Substitutions at a modelled nanobody interface on an LGFP repeat-containing protein from Mycobacteriaceae

The surface covered by the binder is centred on the end of a helix and the loop that follows it, flanked by neighbouring strands and two further loops. It is a mixed surface, with charged, polar and greasy patches close together. The target is an LGFP repeat-containing protein from Mycobacteriaceae, and the sequence used may be only one domain of it. The binder is a nanobody, a single antibody domain that reaches its target mainly through three loops, CDR1, CDR2 and CDR3. Both the complexes and the binding outcomes described here were computed by models; nothing was measured.

Target sequence: MAPSSTGAAPTSTQIAGKNGTEYTVEGPILAKWETLNDEQKKDLGAPYDNQKNTLDNSGVYQQYDGGVLIYRNGGPVYLVWGKIRDAWNDNQASQGKLGYPTADEMKEPDGSYKSTFEHGTITWKEGDEKATVTAS

Starting nanobody sequence: QVQLQESGGGLVQPGGSLRLSCAASGSSISRYPMGWYRQPPGKQREWVATISRSGDTNYADSVKGRFAISRDNAKNTVYLQMNDLKPEDTAVYYCNAFWDFEASWGQGTQVTVSS

In silico complex, binder last:
């Protein structure tokens, strides 16, 4: 199958990982990745795998050196990274009690960072060893 | 790659207790948050409990107060203590190790709560 480019934006691209292996970034994840500014792309780093379905097939994710881009099928793609990602992973990520992210990480008025999930939140204050999980 | 084997399931009367064990080999469970899930007859697998690498526990509402998850990293084993068992707890119970969207699952152990 030959690629076609009749004036439409590409729906996939190849991005080299740290080891030089090229990985496909495509679909909604590519669209989200293209919204990131240069600093965010630097912090996210390179992908180290192609996108995959979550274990229950309820969503799609792609792993990057600095974080993950993930969506529940039919929903928007969100970025989860840093100490908040570590705490989310400790609760089995999208497959655990918190579920999928529902927004990108936001800086709160008190200077902490907060990510919202389907069934709770995770907050992290710079300097803390661990983020705080609040299930709802 | 961690390999998991559940044991301790069986037939028990309502109100009874069972302790499930999940023995791991091939890697240390200290690297993973661990969990228990169950699949009731004819239903989807559902989350029961998780324990973080540092020992923080969380439970589904349906089992809170009756079930307790624990881990013994030195024995490379995770446990699920199930008290005050009810017929609706009947299911195949699975343990898992999950990190960064990668999971290892055991084969499951049957728990049947029936008079």
């Amino acid at each position: 199958m030959a690629p076609s480019s009749t004036g439409a934006a590409p729906t996939s691209t190849q991005i080299a990982g740290k080891n030089g292996t090229e990985y496909t970034v495509e679909g909604p994840i590519l669209a989200k990745w293209e919204t990131l500014n240069d600093e965010q792309k630097k912090d996210l780093g390179a992908p180290y795998d192609n996108q995959k379905n979550t274990l229950d097939n309820s969503g799609v994710y792609q792993q990057y050196d600095g974080g993950v881009l993930i969506y529940r099928n039919g929903g928007p793609v969100y970025l989860v990274w840093g100490k908040i990602r570590d705490a989310w992973n400790d609760n089995q990520a999208s497959q655990g009690k918190l579920g999928y992210p529902t927004a990108d990480e936001m800086k709160e008025p008190d200077g902490s960072y907060k990510s919202t999930f389907e069934h709770g939140t995770i907050t992290w204050k710079e300097g803390d060893e661990k983020a705080t999980v609040t299930a709802s | 790659q961690v390999q998991l084997q559940e044991s301790g399931g069986g037939l028990v009367q309502p109100g009874g207790s069972l302790r499930l064990s999940c023995a791991a080999s091939g890697s240390s469970i200290s690297r993973y948050p661990m969990g228990w899930y169950r699949q009731p007859p004819g239903k989807q697998r559902e989350w029961v409990a998780t324990i973080s690498r540092s020992g923080d526990t969380n439970y589904a509402d349906s089992v809170k107060g009756r079930f307790a998850i624990s881990r013994d990293n030195a024995k490379n084993t995770v446990y699920l203590q199930m008290n005050d068992l009810k017929p609706e707890d009947t299911a195949v119970y699975y343990c898992n190790a999950f990190w960064d969207f990668e999971a290892s699952w055991g084969q499951g152990t049957q728990v049947t709560v029936s008079s």

Residues are numbered sequentially along each chain, not by an antibody scheme. On the target, the helix contributes R85, W88, N89, D90 and N91, and the loop after it runs from Q92 to K97. Strand residues Y61, Q63, V68 and I70 lie to one side, with V133 and A135 on another strand and Y48, K52 and L55 in loops.

In the starting model, CDR3 of the nanobody made most of the contacts. Its F98 lay against L55, Q92, A93 and Q95, and W99 lay against N89. D100 formed a salt bridge with R85, F101 sat among Y61, Q63, V68, I70, W88 and A93, and E102 paired with K52. From CDR2, R53 formed a salt bridge with D90, T50 touched Q92 and N58 touched K97. P33 in CDR1 rested against D90, and framework residue Y37 hydrogen-bonded to Q92. This was the first working design, and each mutant below was compared with the working design of its moment.

The first mutant carried G35L in CDR1. Glycine 35 has no side chain and made only slight contact with the target's Q92. The mutant was less likely to bind, by the model, and the working design was kept. The new leucine was not placed reliably, so its contacts cannot be read. A plausible reason is size: a bulky side chain may not fit where glycine had been.

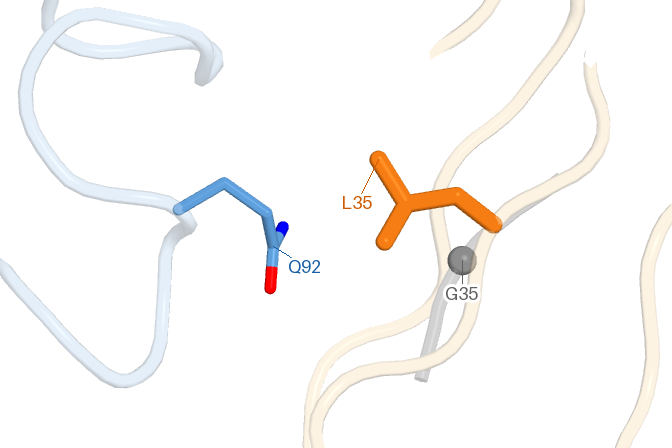
Close-up of G35L near target residue Q92, with the old side chain in gray, the new one in orange and the target in blue. These views use one predicted model apiece and draw its polar contacts as dashes; the text goes by what most predictions agree on, which may be fewer bonds.

Next came S52T in CDR2, where the serine only grazed the target's D90. This mutant was predicted to bind much more tightly, and T52 was carried forward into the working design. The threonine now rested against D90, although A103 in CDR3 lost its contact with L55. Threonine keeps serine's hydroxyl and adds a methyl group, and that small gain in bulk probably accounts for the fuller contact.

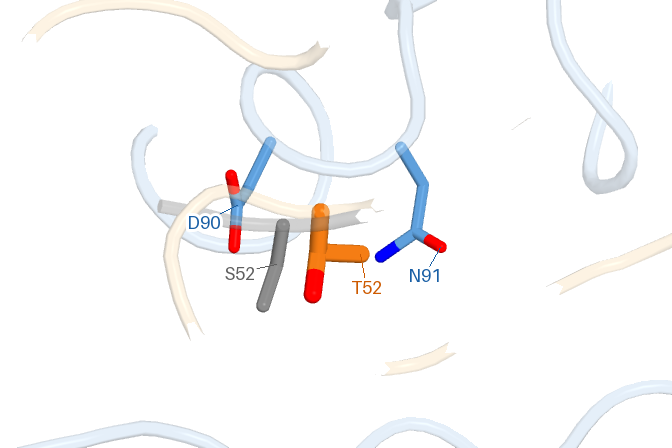
Close-up of S52T with target residues D90 and N91.

The substitution F98W exchanged one CDR3 aromatic for a larger one. In the working design, F98 sat against the target's L55, Q92 and A93. The mutant was predicted to bind far more weakly and was set aside. W98 did find new partners: its side chain hydrogen-bonded to N89, including the backbone of that residue, and touched N89, Q92 and Q95. It no longer reached L55 or A93, however, and neighbouring W99 gave up its contact with N89. Lost greasy contact, notably with L55, may have outweighed the new hydrogen bonds.

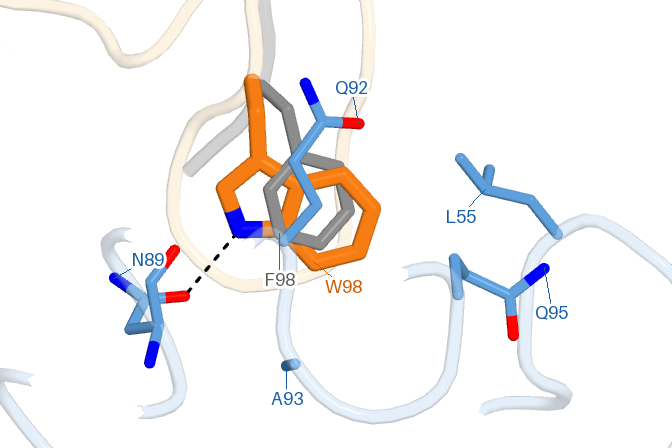
Close-up of F98W with target residues L55, N89, Q92, A93 and Q95.

A triple mutant combined P33L+G35L+F98M. Before the change, P33 lay against the target's D90, G35 scarcely met Q92, and F98 covered L55, Q92 and A93. The combination was much less likely to bind, by the model, and none of it was kept. None of the three new side chains was placed with confidence. G35L had already been unfavourable alone, but the shares of P33L and F98M cannot be separated.

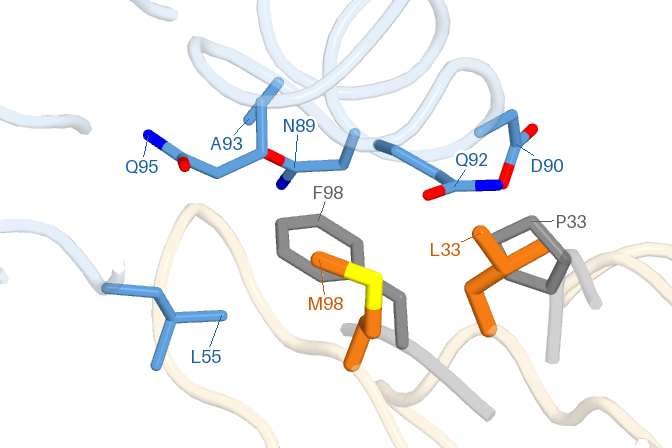
Close-up of F98M and P33L with target residues L55, N89, D90, Q92, A93 and Q95.

The mutant R53S altered a CDR2 arginine that met the target's D90 in three ways: a salt bridge, a hydrogen bond from the arginine's backbone, and side-chain contact. The substitution was expected to hurt binding badly, so R53 stayed. The position of the serine could not be trusted. Serine is short and uncharged, so it cannot form a salt bridge with the acidic D90, which is the likeliest cause of the loss.

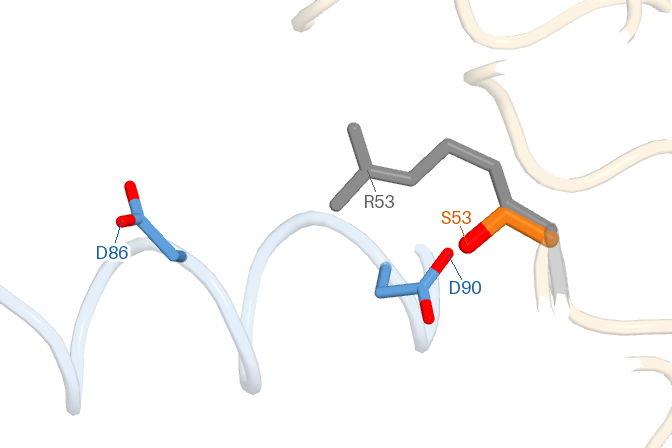
Close-up of R53S laid onto the earlier design's pose, with target residues D86 and D90.

With F98H, the same CDR3 phenylalanine, still covering L55, Q92 and A93 on the target, gave way to histidine. The model made this mutant much less likely to bind, and F98 was retained. No dependable placement was obtained for the histidine. Its ring is aromatic but smaller and more polar than phenylalanine's, so it is probably a poorer partner for the greasy L55 and A93.

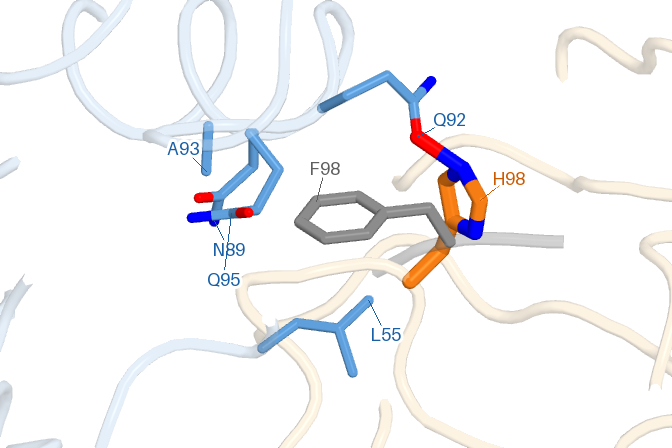
Close-up of F98H with target residues L55, N89, Q92, A93 and Q95.

The substitution T50R placed a long, positively charged side chain in CDR2, where threonine had rested against the target's Q92. Predicted binding became far weaker, and the working design did not change. Yet R50 still touched Q92 and also hydrogen-bonded to it, so the contacts alone do not explain the result. The cost may lie in fitting so large and charged a side chain into a place held by a small one.

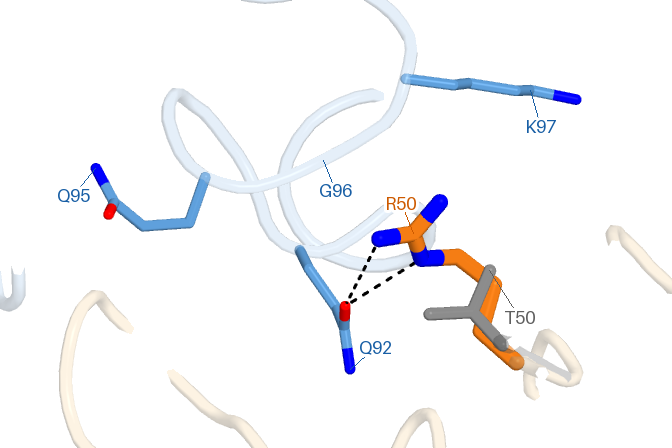
Close-up of T50R with target residues Q92, Q95, G96 and K97.

F98Q tested an uncharged polar side chain in place of the phenylalanine that covered L55, Q92 and A93. This mutant too was predicted to bind far more weakly, leaving F98 in place. The model did not settle on a reliable position for the glutamine. Like histidine, glutamine is more polar than phenylalanine, and it has no aromatic ring to lay against L55 and A93.

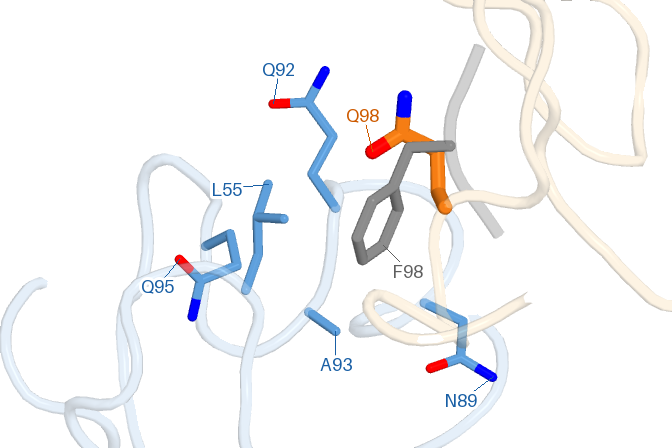
Close-up of F98Q with target residues L55, N89, Q92, A93 and Q95.

Three neighbouring CDR3 residues changed together in F98E+W99K+E102G. They had covered L55, Q92 and A93 (F98), touched N89 (W99) and formed a salt bridge with the target's K52 (E102). By the model, the mutant was much less likely to bind, and all three original residues were kept. None of the replacements was placed reliably. The set removed two aromatic side chains and the acid that paired with K52, but the damage cannot be divided among them.

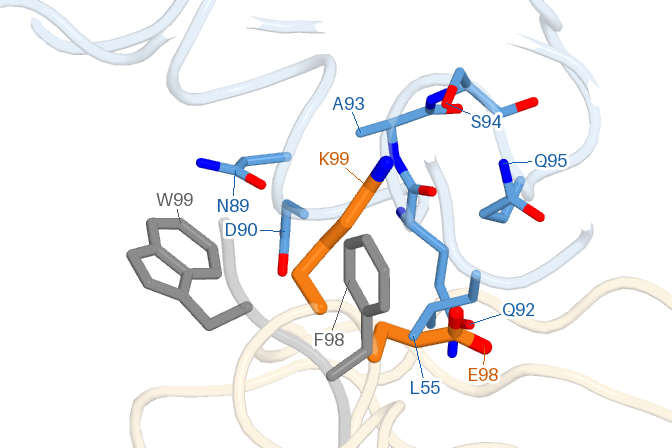
Close-up of F98E and W99K laid onto the earlier design's pose, with target residues L55, N89, D90, Q92, A93, S94 and Q95.

S54G removed a small side chain from CDR2. The serine had made only marginal contact, with the target's K130. The mutant was more likely to bind, by the model, and G54 joined T52 in the working design. The glycine came near D90 instead, but again only marginally. Contacts this faint do not explain the gain.

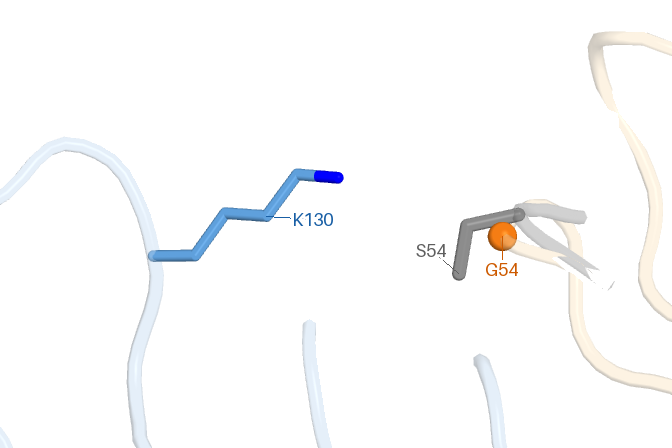
Close-up of S54G with target residue K130.

The mutant R53K kept the positive charge in CDR2 but changed the group that carried it. As before, R53 held D90 through a salt bridge, a backbone hydrogen bond and side-chain contact. The outcome was a large predicted loss of binding, and the arginine remained. K53 kept the backbone hydrogen bond and touched D90, but the salt bridge was absent, and W99 lost its contact with N89. With R53S also unfavourable, the likely lesson is that the salt bridge to D90 matters and that lysine did not restore it.

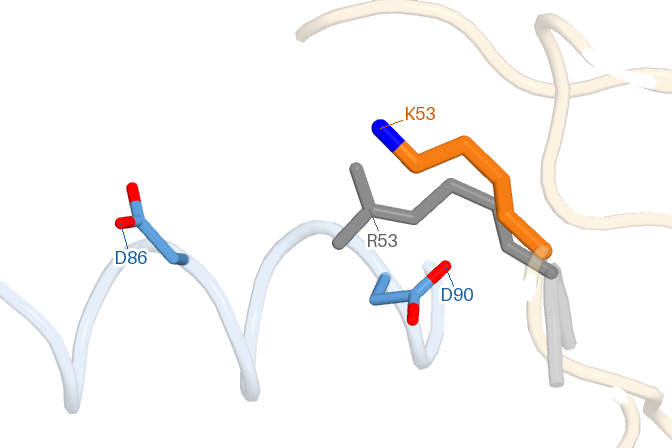
Close-up of R53K with target residues D86 and D90.

F98W was then tried again, now in a working design that carried T52 and G54. The phenylalanine still lay against L55, Q92 and A93. The substitution was again expected to hurt binding severely, and F98 stayed. W98 hydrogen-bonded to N89, including its backbone, and touched N89, Q92, A93 and Q95, while the nanobody's Y37 and N96 both gained hydrogen bonds to Q92. Against these gains, W98 lost L55 and W99 lost N89. The missing L55 contact, common to both attempts, may be part of the reason, but the contacts do not account clearly for so large a drop.

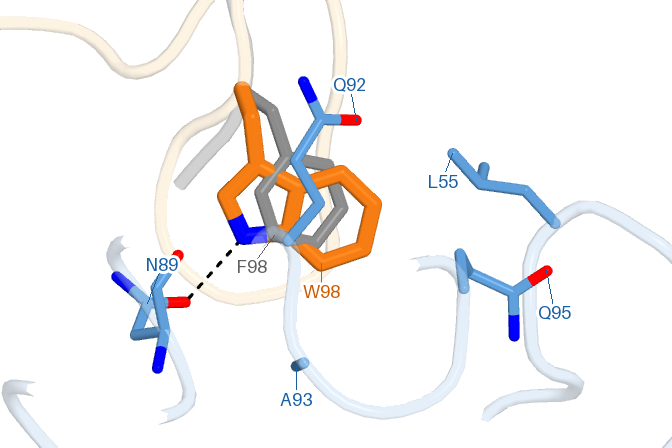
Close-up of F98W with target residues L55, N89, Q92, A93 and Q95.

In N58Y, a CDR2 asparagine that touched only the target's K97 was replaced by tyrosine. Predicted binding was about the same, and N58 was kept for the time being. The new ring spread over N91, K97, V133 and A135. Y37 gained hydrogen bonds to Q92 and to the backbone of Q95, and W47 came to rest against G96. A larger aromatic side chain can naturally cover more surface, but here the added contact brought no predicted advantage.

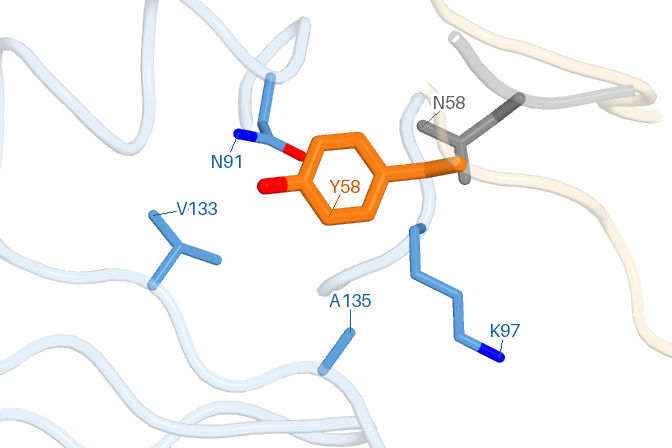
Close-up of N58Y with target residues N91, K97, V133 and A135.

D100N exchanged a CDR3 acid for its uncharged counterpart of nearly the same size. D100 had formed a salt bridge with the target's R85 and hydrogen bonds to N89 from both side chain and backbone. The mutant was less likely to bind, by the model, and D100 was retained. N100 kept both links to N89 and added a backbone hydrogen bond to Q63, but it had no charge to pair with R85. That missing salt bridge is the most probable reason for the loss.

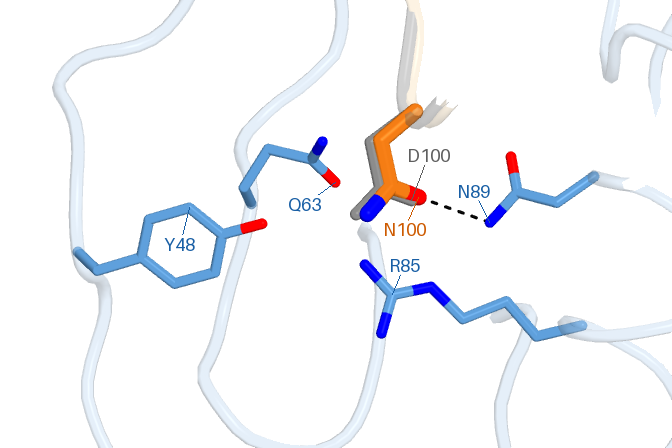
Close-up of D100N with target residues Y48, Q63, R85 and N89.

Another triple mutant joined M34Q+R53A+D100V. M34 in CDR1 had only slight contact with Q92, R53 was bound to D90, and D100 was bound to R85 and N89. Binding was predicted to be far weaker, so the working design stood. No new side chain had a trustworthy position. Alanine and valine are both uncharged, so the set gave up the salt bridges to D90 and R85 together, in keeping with the R53S and D100N results. Any effect of M34Q remains hidden.

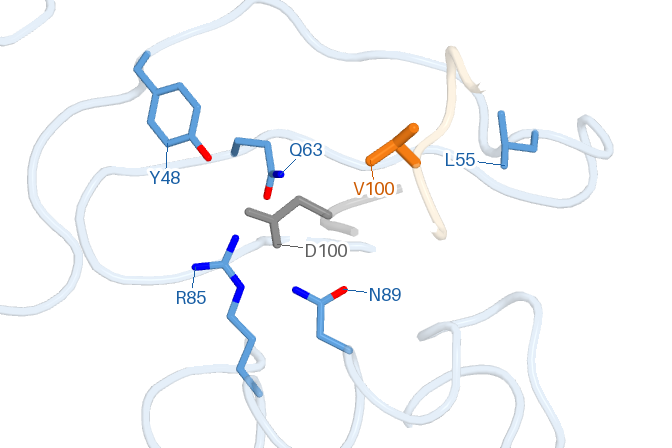
Close-up of D100V laid onto the earlier design's pose, with target residues Y48, L55, Q63, R85 and N89.

The mutant I29V+R31D+F101M made two substitutions in CDR1, at residues without lasting target contact, and one in CDR3, where F101 lay among Y61, Q63, V68, I70, W88 and A93. It was predicted to bind more weakly, and none of its changes was adopted. M101 still touched Y61, W88 and A93 but lost the other three residues. F98 gained contact with N89, D100 lost its backbone hydrogen bond there, and E102 came near the like-charged D49. The reduced coverage by methionine may have contributed, though the three substitutions were not tested separately.

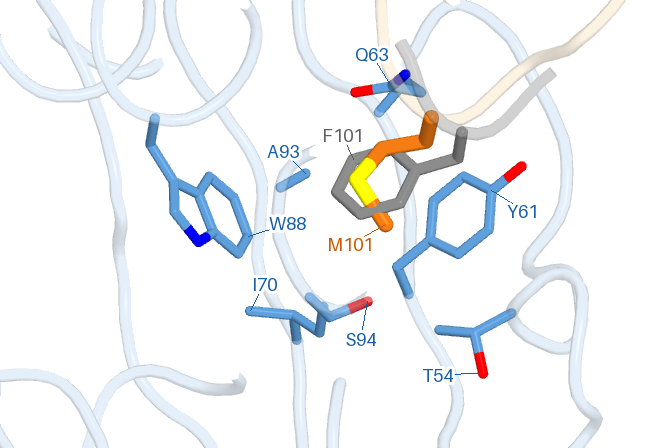
Close-up of F101M with target residues T54, Y61, Q63, I70, W88, A93 and S94.

S30T+N58Y+F98W combined a CDR1 substitution with two already tried singly. S30 had no lasting target contact, N58 touched K97, and F98 covered L55, Q92 and A93. The mutant was more likely to bind, by the model, and all three substitutions entered the working design. Y58 covered N91, K97, V133 and A135. W98 reached L55, N89, Q92, A93 and Q95 and hydrogen-bonded to N89, including its backbone. Y37 hydrogen-bonded to Q92, and W47 touched G96 and K97. Some contacts were lost: R53's side-chain packing against D90, W99's contact with N89 and D100's backbone hydrogen bond to N89. Since N58Y alone was neutral and F98W alone unfavourable, the gain seems to belong to the combination. The recovered L55 contact may have helped, but the part played by S30T is unknown.

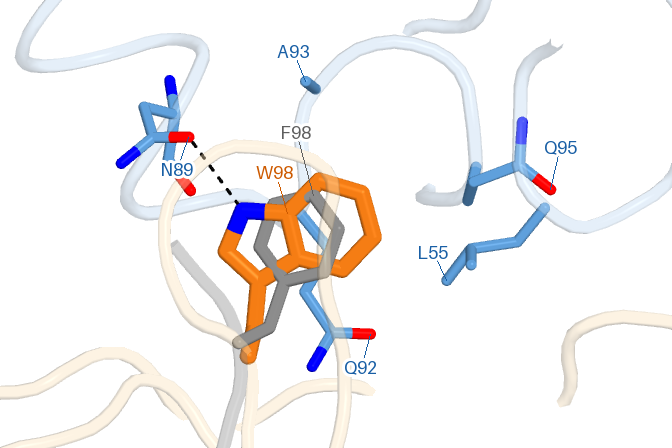
Close-up of F98W with target residues L55, N89, Q92, A93 and Q95.

The mutant G35N returned to the CDR1 glycine, which still had only slight contact with Q92. Predicted binding fell heavily, and G35 was kept. The asparagine had no dependable position. Leucine and asparagine differ in polarity, but both are much larger than glycine, so limited space remains the simplest inference.

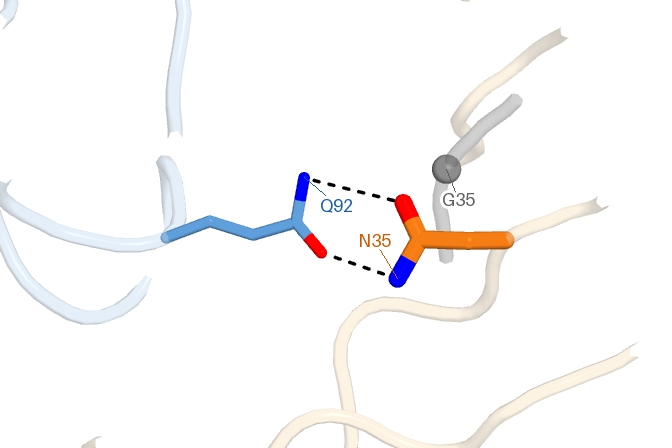
Close-up of G35N with target residue Q92.

The best design overall therefore carried S30T+S52T+S54G+N58Y+F98W, and was predicted to bind far more tightly than the starting nanobody.

Final nanobody sequence: QVQLQESGGGLVQPGGSLRLSCAASGSSITRYPMGWYRQPPGKQREWVATITRGGDTYYADSVKGRFAISRDNAKNTVYLQMNDLKPEDTAVYYCNAWWDFEASWGQGTQVTVSS

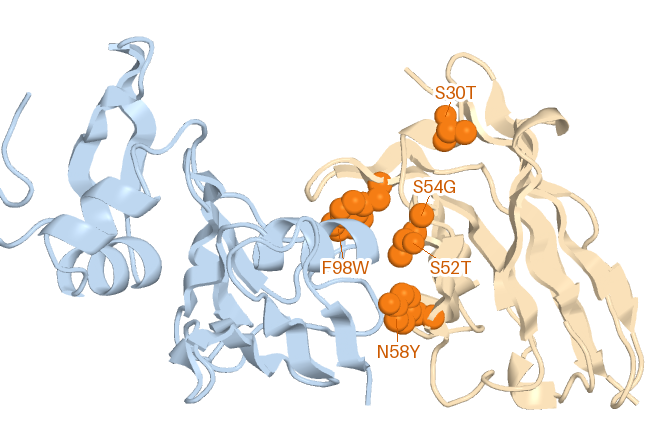
The whole final complex, with the target in pale blue, the binder in pale orange and the side chains that differ from the start shown as orange spheres.

Taken together, the predictions favour a binder that meets this target's charges with opposite charges. In CDR2, R53 should stay arginine to pair with D90, because both serine and lysine were strongly unfavourable there. In CDR3, an acid at position 100 suits R85, and asparagine was a poorer substitute. E102 pairs with K52 and looks worth keeping, although it was changed only alongside other residues.

Around L55, Q92 and A93, the predictions favour a large aromatic side chain at position 98. Histidine and glutamine were much worse there, while methionine and glutamate failed only within combinations. Phenylalanine served well until tryptophan was introduced together with Y58 and T30; without those partners, tryptophan was strongly unfavourable. F101 fills the neighbouring patch formed by Y61, V68, I70, W88 and A93, and a broad greasy side chain appears suitable, with some doubt because its only replacement came in a group. Y58 adds coverage of N91, K97, V133 and A135, but was neutral by itself.

Small residues matter as well. Threonine at position 52 was favoured over serine beside D90, and glycine was favoured at position 54 for reasons the contacts do not reveal. Position 35 is best left as glycine, and arginine should be avoided at position 50, where threonine meets Q92. More contacts did not always mean better predicted binding, as T50R and the two single F98W mutants showed. A new hydrogen bond is therefore best judged together with the contacts and space it costs.